# Substitutions in a minibinder against thiamine-phosphate kinase

An isoleucine on one β-strand stood out at this site on thiamine-phosphate kinase from Actinomycetes: the 63-residue starting minibinder both paired with its backbone and gathered hydrophobic side chains around it. All structures and outcomes here were predicted, not measured, and real binding may differ.

Target sequence: MSIAEDSGPRGRRPATVADLTEEGLLAAFAPLLPRSRRELVGNGDDCAVLTAPDGRYCVSTDVLVQGHHFSIAWSSAQEIGARAAAQNLADIAAMGARPVALVVSLVLPRATPLAWVRDLARGLGRTCEQAGAGVVGGDLSAGESLMIAVAVHGDLEDRPPVLRSGARPGDLLVHIGTLGRSAAGLALLDAGI

Starting binder: MSDSDEVEVIIIVNRDDGEVNAIIILLLGSIVTRIDYEVDEETGERYLDVTVNIREYRVNLDA

The two are predicted to dock like this:
Amino acid sequence: MSIAEDSGPRGRRPATVADLTEEGLLAAFAPLLPRSRRELVGNGDDCAVLTAPDGRYCVSTDVLVQGHHFSIAWSSAQEIGARAAAQNLADIAAMGARPVALVVSLVLPRATPLAWVRDLARGLGRTCEQAGAGVVGGDLSAGESLMIAVAVHGDLEDRPPVLRSGARPGDLLVHIGTLGRSAAGLALLDAGI
Amino acid sequence: MSDSDEVEVIIIVNRDDGEVNAIIILLLGSIVTRIDYEVDEETGERYLDVTVNIREYRVNLDA
Repeated sequence: MSIAEDSGPRGRRPATVADLTEEGLLAAFAPLLPRSRRELVGNGDDCAVLTAPDGRYCVSTDVLVQGHHFSIAWSSAQEIGARAAAQNLADIAAMGARPVALVVSLVLPRATPLAWVRDLARGLGRTCEQAGAGVVGGDLSAGESLMIAVAVHGDLEDRPPVLRSGARPGDLLVHIGTLGRSAAGLALLDAGI
Repeated sequence: MSDSDEVEVIIIVNRDDGEVNAIIILLLGSIVTRIDYEVDEETGERYLDVTVNIREYRVNLDA
């Protein structure tokens, strides 16, 4: 009955998606994910309920597909999970918003190891935690290819959104980078349009 | 090192009023959670305070 909670009975093969119900997969995946500080109603209902303190929020979505956006031969599950979160978090940051909540949908081949699914959740969850965002919902489905779809919500905190065409001559370019372990830098943007 | 603190972000800001006019994420692991413009009321020096991957950076915009 509770075979899915261990490395498999009698030490045979590692458990896979095929060995679990959707509920069992959710029980393995969801506990590794942080909650959102904005949720009024969290996971376990038909939808999450979030506050929008200034009556607005940013929303964005992105998809990662095995063979198109990543390869499991070259990336660990944790790296792929972190990337799925980071792509969506970057869109929110680029708008000048604070990330709040994600909704994550997975398509999982039946042969996917359960350990891989847990590691995916760890990478996704750690990246969300670093951003102060939580995962408030999602879905799991069986399919042919591994696919990760993420929708993200962000809070503008009473600020105007940052628009991609906003840079002007005379603006400063602030670079924050650890290339060669250097600290933040400053340059004048003289974009002479 | 094997820690995951590599970041690379560009922020375009107006030097006079601190308006952020563009944010460019150059390395996807760069998680930006705060950008604040500060003016020291005594010296008039202007700063940008940025949090990326839980690390805080302060950039003197008058340097």

That isoleucine was target Ile176. The binder's first strand ran along target Leu172 to Thr178, while its other strands and loops reached neighbouring loops and alanine-rich helices. Every residue numbered above 63 below belongs to the target, and every substitution to the binder. Each mutant was made from, and compared with, the incumbent, the best design up to that point.

## Asn21Arg+Tyr57Phe

This mutant scored level with the starting design and was not kept. In the binder's second strand, Asn21 had hydrogen-bonded to target Asp171; arginine bonded to the Gly166 backbone instead, but brought its positive charge near Arg168. In the fifth strand, Phe57 kept tyrosine's contact with Ile176 and added Thr178 and Ala183. Gains and costs may have cancelled.

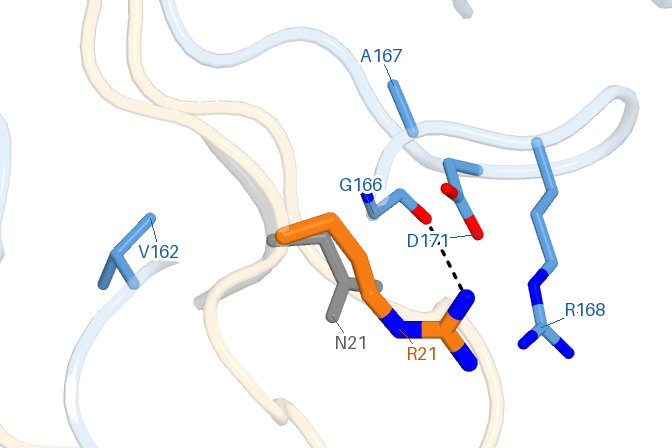
Asn21Arg near target Gly166, Arg168 and Asp171, with the old side chain gray, the new one orange and target residues blue. These views use one predicted model apiece and draw its polar contacts as dashes; the text goes by what most predictions agree on, which may be fewer bonds.

## Asn14Asp+Val20Pro

Predicted binding was far weaker, and the mutant could not be placed reliably on the target. Both positions lay in binder loops, where Asn14 had grazed target Asp171 and Val20 had rested against Val162. Proline restricts the backbone and removes its amide hydrogen, so it may have distorted the approach to the second strand.

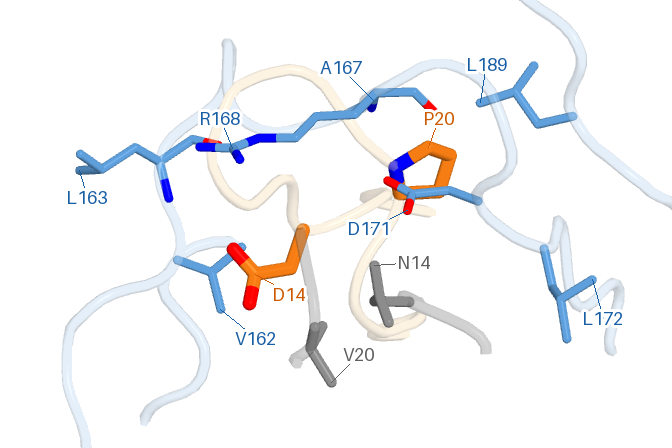
Asn14Asp+Val20Pro overlaid on the earlier pose, near target Val162, Arg168 and Asp171.

## Thr33Met+Val59Phe

The modelled interface deteriorated sharply, leaving no trustworthy complex. Thr33, in the binder's third strand, had touched target Ala131, and Val59, in the fifth, had met Val174 and Leu186. Both substitutions replaced a compact, β-branched residue suited to strands with a larger one, so either could have crowded the fit.

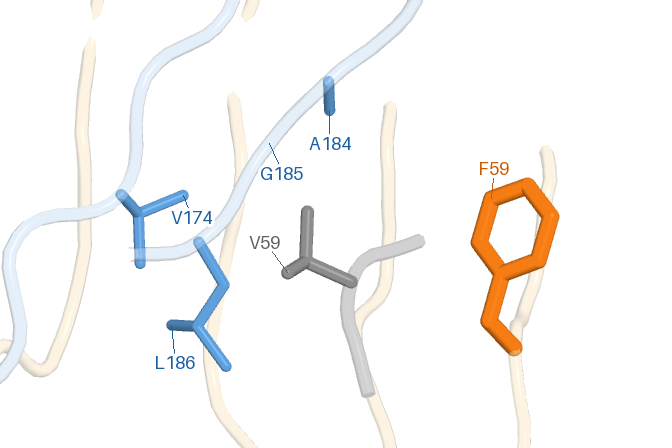
Val59Phe overlaid on the earlier pose, beside target Val174 and Leu186.

## Ala22Glu+Ile31Arg

This pair scored far below the incumbent, and its placement was uncertain. Ala22, in the second strand, had only brushed target Val162. Loop residue Ile31 had nestled against Ala86, Leu89 and Ala131, a nonpolar patch that would poorly accommodate arginine's charge. That was a plausible cause, although the added glutamate could also have contributed.

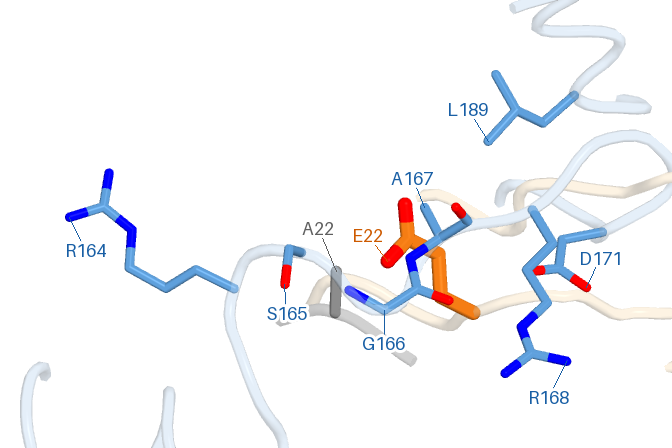
Ala22Glu overlaid on the earlier pose, near target Arg164, Ala167 and Asp171.

## Asn14Glu+Val50Phe

These substitutions were expected to hurt badly, and no dependable binding mode emerged. Glutamate put a long acidic side chain at a loop position that had lightly touched target Asp171. Val50, in the fourth strand, had sat against Ile176, where a phenyl ring may not have fitted. The two effects could not be separated.

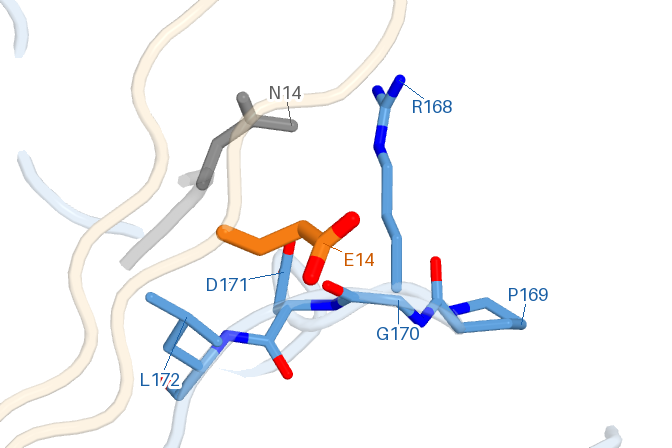
Asn14Glu overlaid on the earlier pose, near target Arg168 and Asp171.

## Val7Pro+Ala22Ser

The mutant was predicted to bind worse, without a well-defined position on the target. Val7, just before the first strand, had touched target Ile176 and Gly177 and hydrogen-bonded through its backbone to Thr178. Proline cannot donate a backbone hydrogen bond and may have disrupted that pairing. Ala22Ser altered only a marginal contact with Val162, making it the less likely cause.

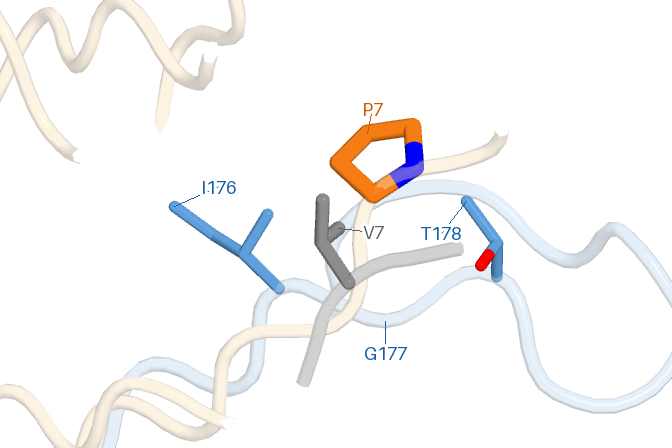
Val7Pro overlaid on the earlier pose, beside target Ile176, Gly177 and Thr178.

## Met1Phe+Leu61Ala

Predicted binding was essentially unchanged, so the starting design remained the incumbent. At the binder's N-terminus, Met1 had lacked a consistent partner, whereas phenylalanine reached target Ala82 on a helix. Near the other end, shortening Leu61 to alanine gave up most of its contact with Leu172. One hydrophobic contact may simply have replaced another.

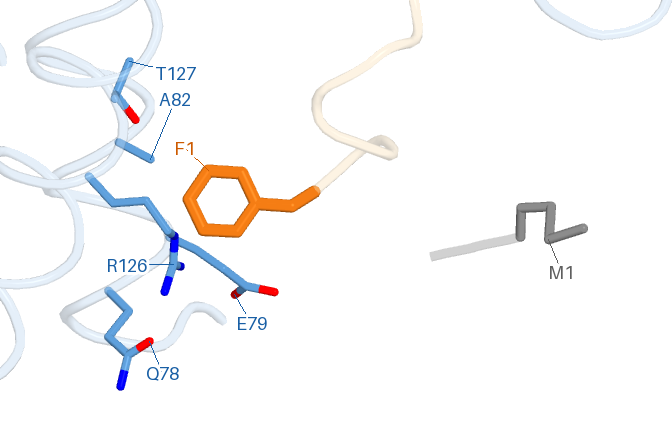
Met1Phe near target Glu79 and Ala82, with the old binder overlaid on the new pose.

## Asn14Asp

The modelled interface improved, and this mutant became the incumbent. Where asparagine had only skimmed target Asp171, aspartate formed a salt bridge with Arg168, apparently outweighing repulsion from Asp171. Binder Asp5 and Val7 also gained contacts with Thr178. Because Asn14Asp helped alone, Val20Pro was the likely source of the earlier pair's large loss.

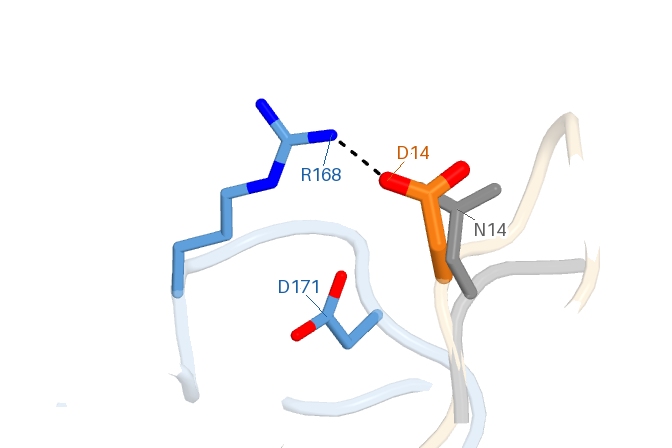
Asn14Asp with target Arg168 and Asp171.

## Ile11Glu+Arg15Gln

This mutant was predicted to bind far worse, and its docking was unreliable. Ile11, in the first strand, had paired with the backbone of target Val174. Glutamate can make the same bonds, but favors strands less and would bring charge to a hydrophobic stretch. In the following loop, Arg15 had bonded to the Gly170 backbone and leaned on Leu172, contacts that the shorter glutamine might not reach.

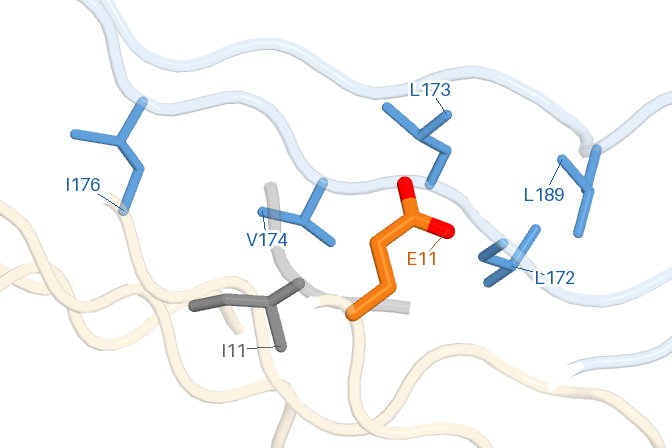
Ile11Glu overlaid on the earlier pose, near target Leu172, Val174 and Ile176.

## Asp14Glu+Leu48Phe

The pair fell far below the incumbent, with no credible arrangement of the two chains. Lengthening Asp14 may have upset its position between target Arg168 and Asp171. Leu48, in the fourth strand, had contacted Val174, where phenylalanine may have been too bulky. Both mutants carrying Glu14 also introduced a strand phenylalanine, so the cause stayed unresolved.

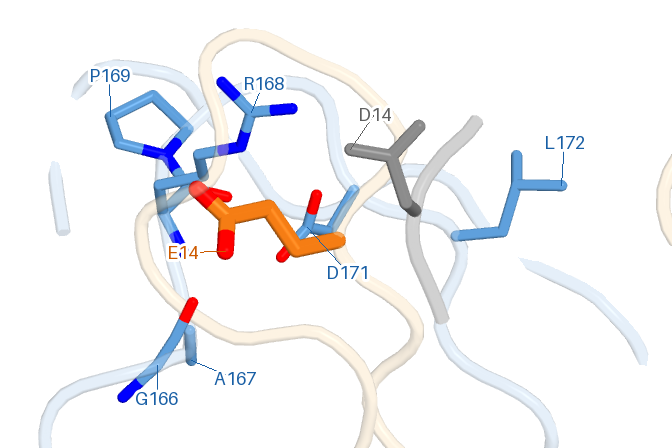
Asp14Glu overlaid on the earlier pose, near target Arg168 and Asp171.

## Ser4Glu

This substitution was expected neither to help nor to hurt, and it was set aside. Neither serine nor glutamate at this position in the N-terminal loop held a lasting target contact. Nearby, binder Asp5 and Val7 gave up their recently gained contacts with Thr178, while Val7 settled against Ile176.

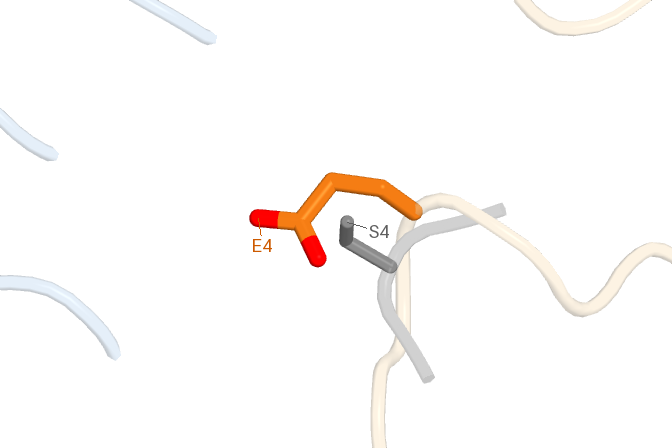
Ser4Glu, with no target residue close enough to be drawn.

## Ile11Val+Ala22Gln

Predicted binding was stronger, and both substitutions were carried forward. Val11 remained hydrophobic and β-branched and preserved the backbone pairing with target Val174. Ala22 had scarcely reached Val162 and Ala167, whereas glutamine hydrogen-bonded to the Arg164 backbone and lay against Arg164 and Ala167. A long, neutral amide seemed to suit this target loop, though neither substitution was tested alone.

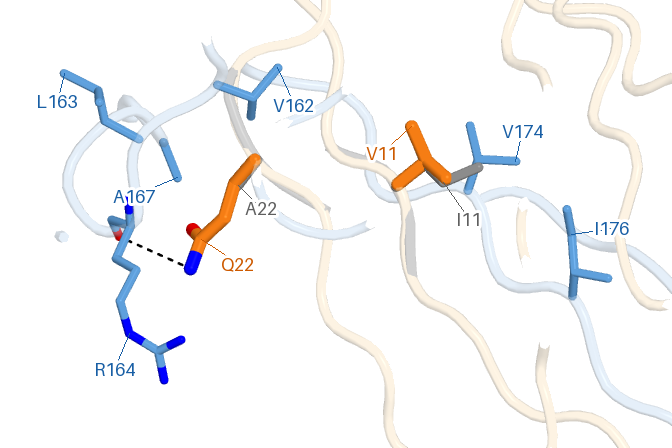
Ile11Val+Ala22Gln with target Arg164, Ala167 and Val174.

## Glu6Arg+Ile54Arg

The mutant scored above the incumbent and replaced it. Position 6, in the N-terminal loop, only brushed target Thr178 with either side chain. In the loop after the fourth strand, Arg54 retained isoleucine's contact with Gln130 and added a hydrogen bond to the Glu129 backbone. Arginine's long stem and polar tip suited both roles, but its share of the gain was not isolated.

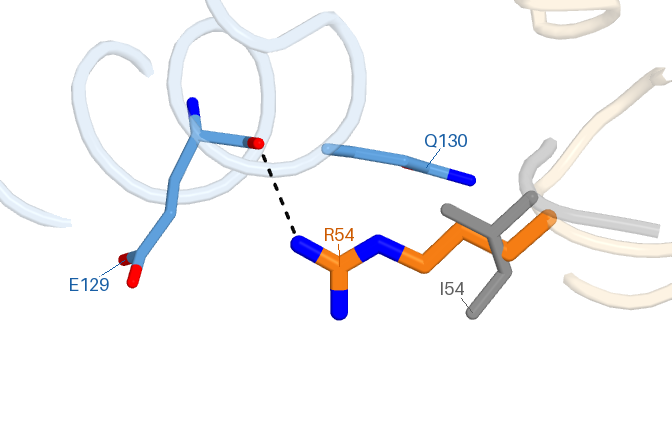
Ile54Arg with target Glu129 and Gln130.

## Ile12Gln

This single substitution was expected to hurt severely, and the incumbent stood. Ile12, in the first strand, had fitted against target Ala167, Asp171 and Leu189; glutamine held none of these contacts. The binder shifted, and its Val13 and Asn21 lost their close contacts with Leu172 and Gly166. The isoleucine therefore appeared to be a hydrophobic anchor for this end of the interface.

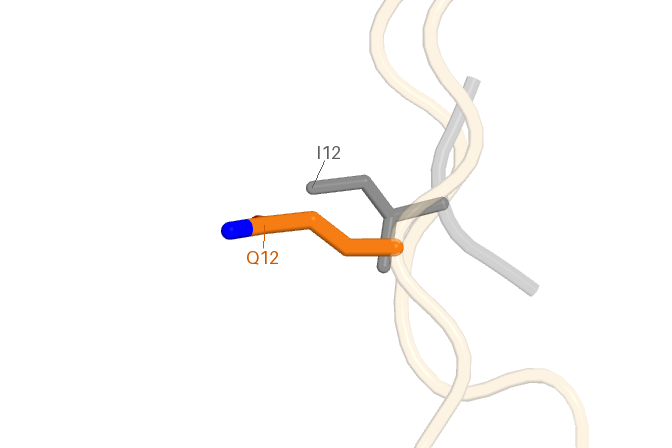
Ile12Gln with the old binder overlaid on the new pose and no target residue close enough to be drawn.

## Ser2Phe+Ser4Glu

The modelled interface improved, and both substitutions were kept. Ser2, in the N-terminal loop, had made no consistent contact, but phenylalanine covered target Ala82 and Ala86, whose small side chains leave room for a ring. Binder Met1 moved from Thr178 to Gln78, Glu79 and Ala82. Glu4 still lacked a partner and had been neutral alone in an earlier incumbent, so Phe2 probably supplied the gain.

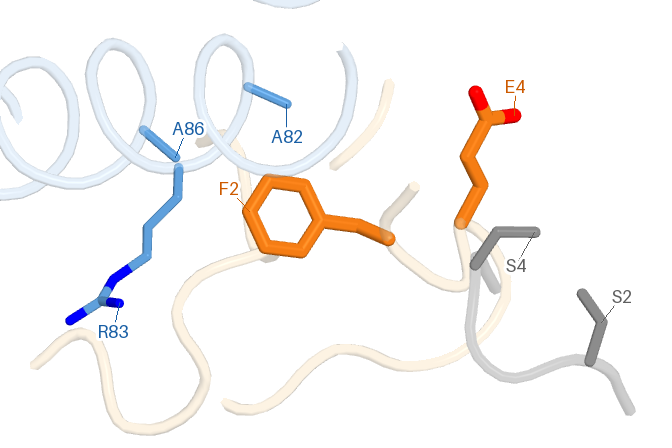
Ser2Phe+Ser4Glu with target Ala82, Arg83 and Ala86, the old binder overlaid on the new pose.

## The final design

That last mutant was the best overall, with a confidently modelled interface and predicted binding far stronger than at the start. It carried Ser2Phe+Ser4Glu+Glu6Arg+Ile11Val+Asn14Asp+Ala22Gln+Ile54Arg.

Final binder: MFDEDRVEVIVIVDRDDGEVNQIIILLLGSIVTRIDYEVDEETGERYLDVTVNRREYRVNLDA

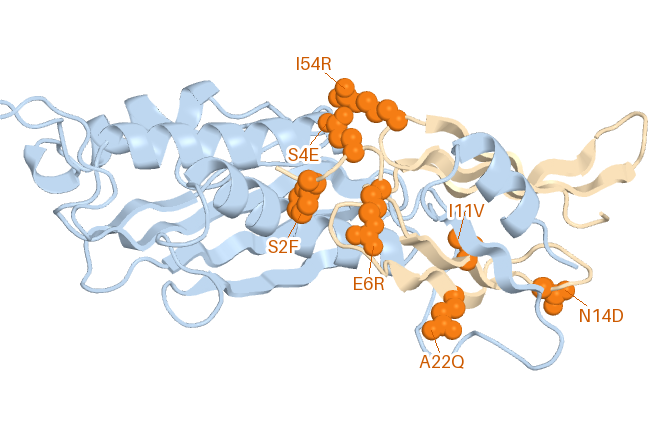
The final complex, with the target pale blue, the binder pale orange and side chains that differ from the start as orange spheres.

## What the predictions favored

The core was backbone pairing of binder positions 7, 9, 11 and 13 with target Thr178, Ile176, Val174 and Leu172. The predictions favored isoleucine or valine at 11 and, most clearly, a hydrophobic anchor at 12. Aliphatic residues at 48, 50 and 59 covered target Val174 and Ile176, while those at 23, 25, 28 and 31 met the helices.

At the rim, the predictions favored an aromatic ring at 2 over target Ala82 and Ala86. Glutamine at 22 and arginine at 54 both reached the target backbone, though each arrived with a second substitution. Aspartate at 14 was expected to help, but its salt bridge to Arg168 was not evident in the final model, while Asp171 remained close.

The clearest thing to avoid was replacing Ile12 with a polar residue such as glutamine. Paired substitutions also argued, less conclusively, against proline at 7 or 20, charge at 11 or 31, glutamate at 14, and phenylalanine at 48, 50 or 59.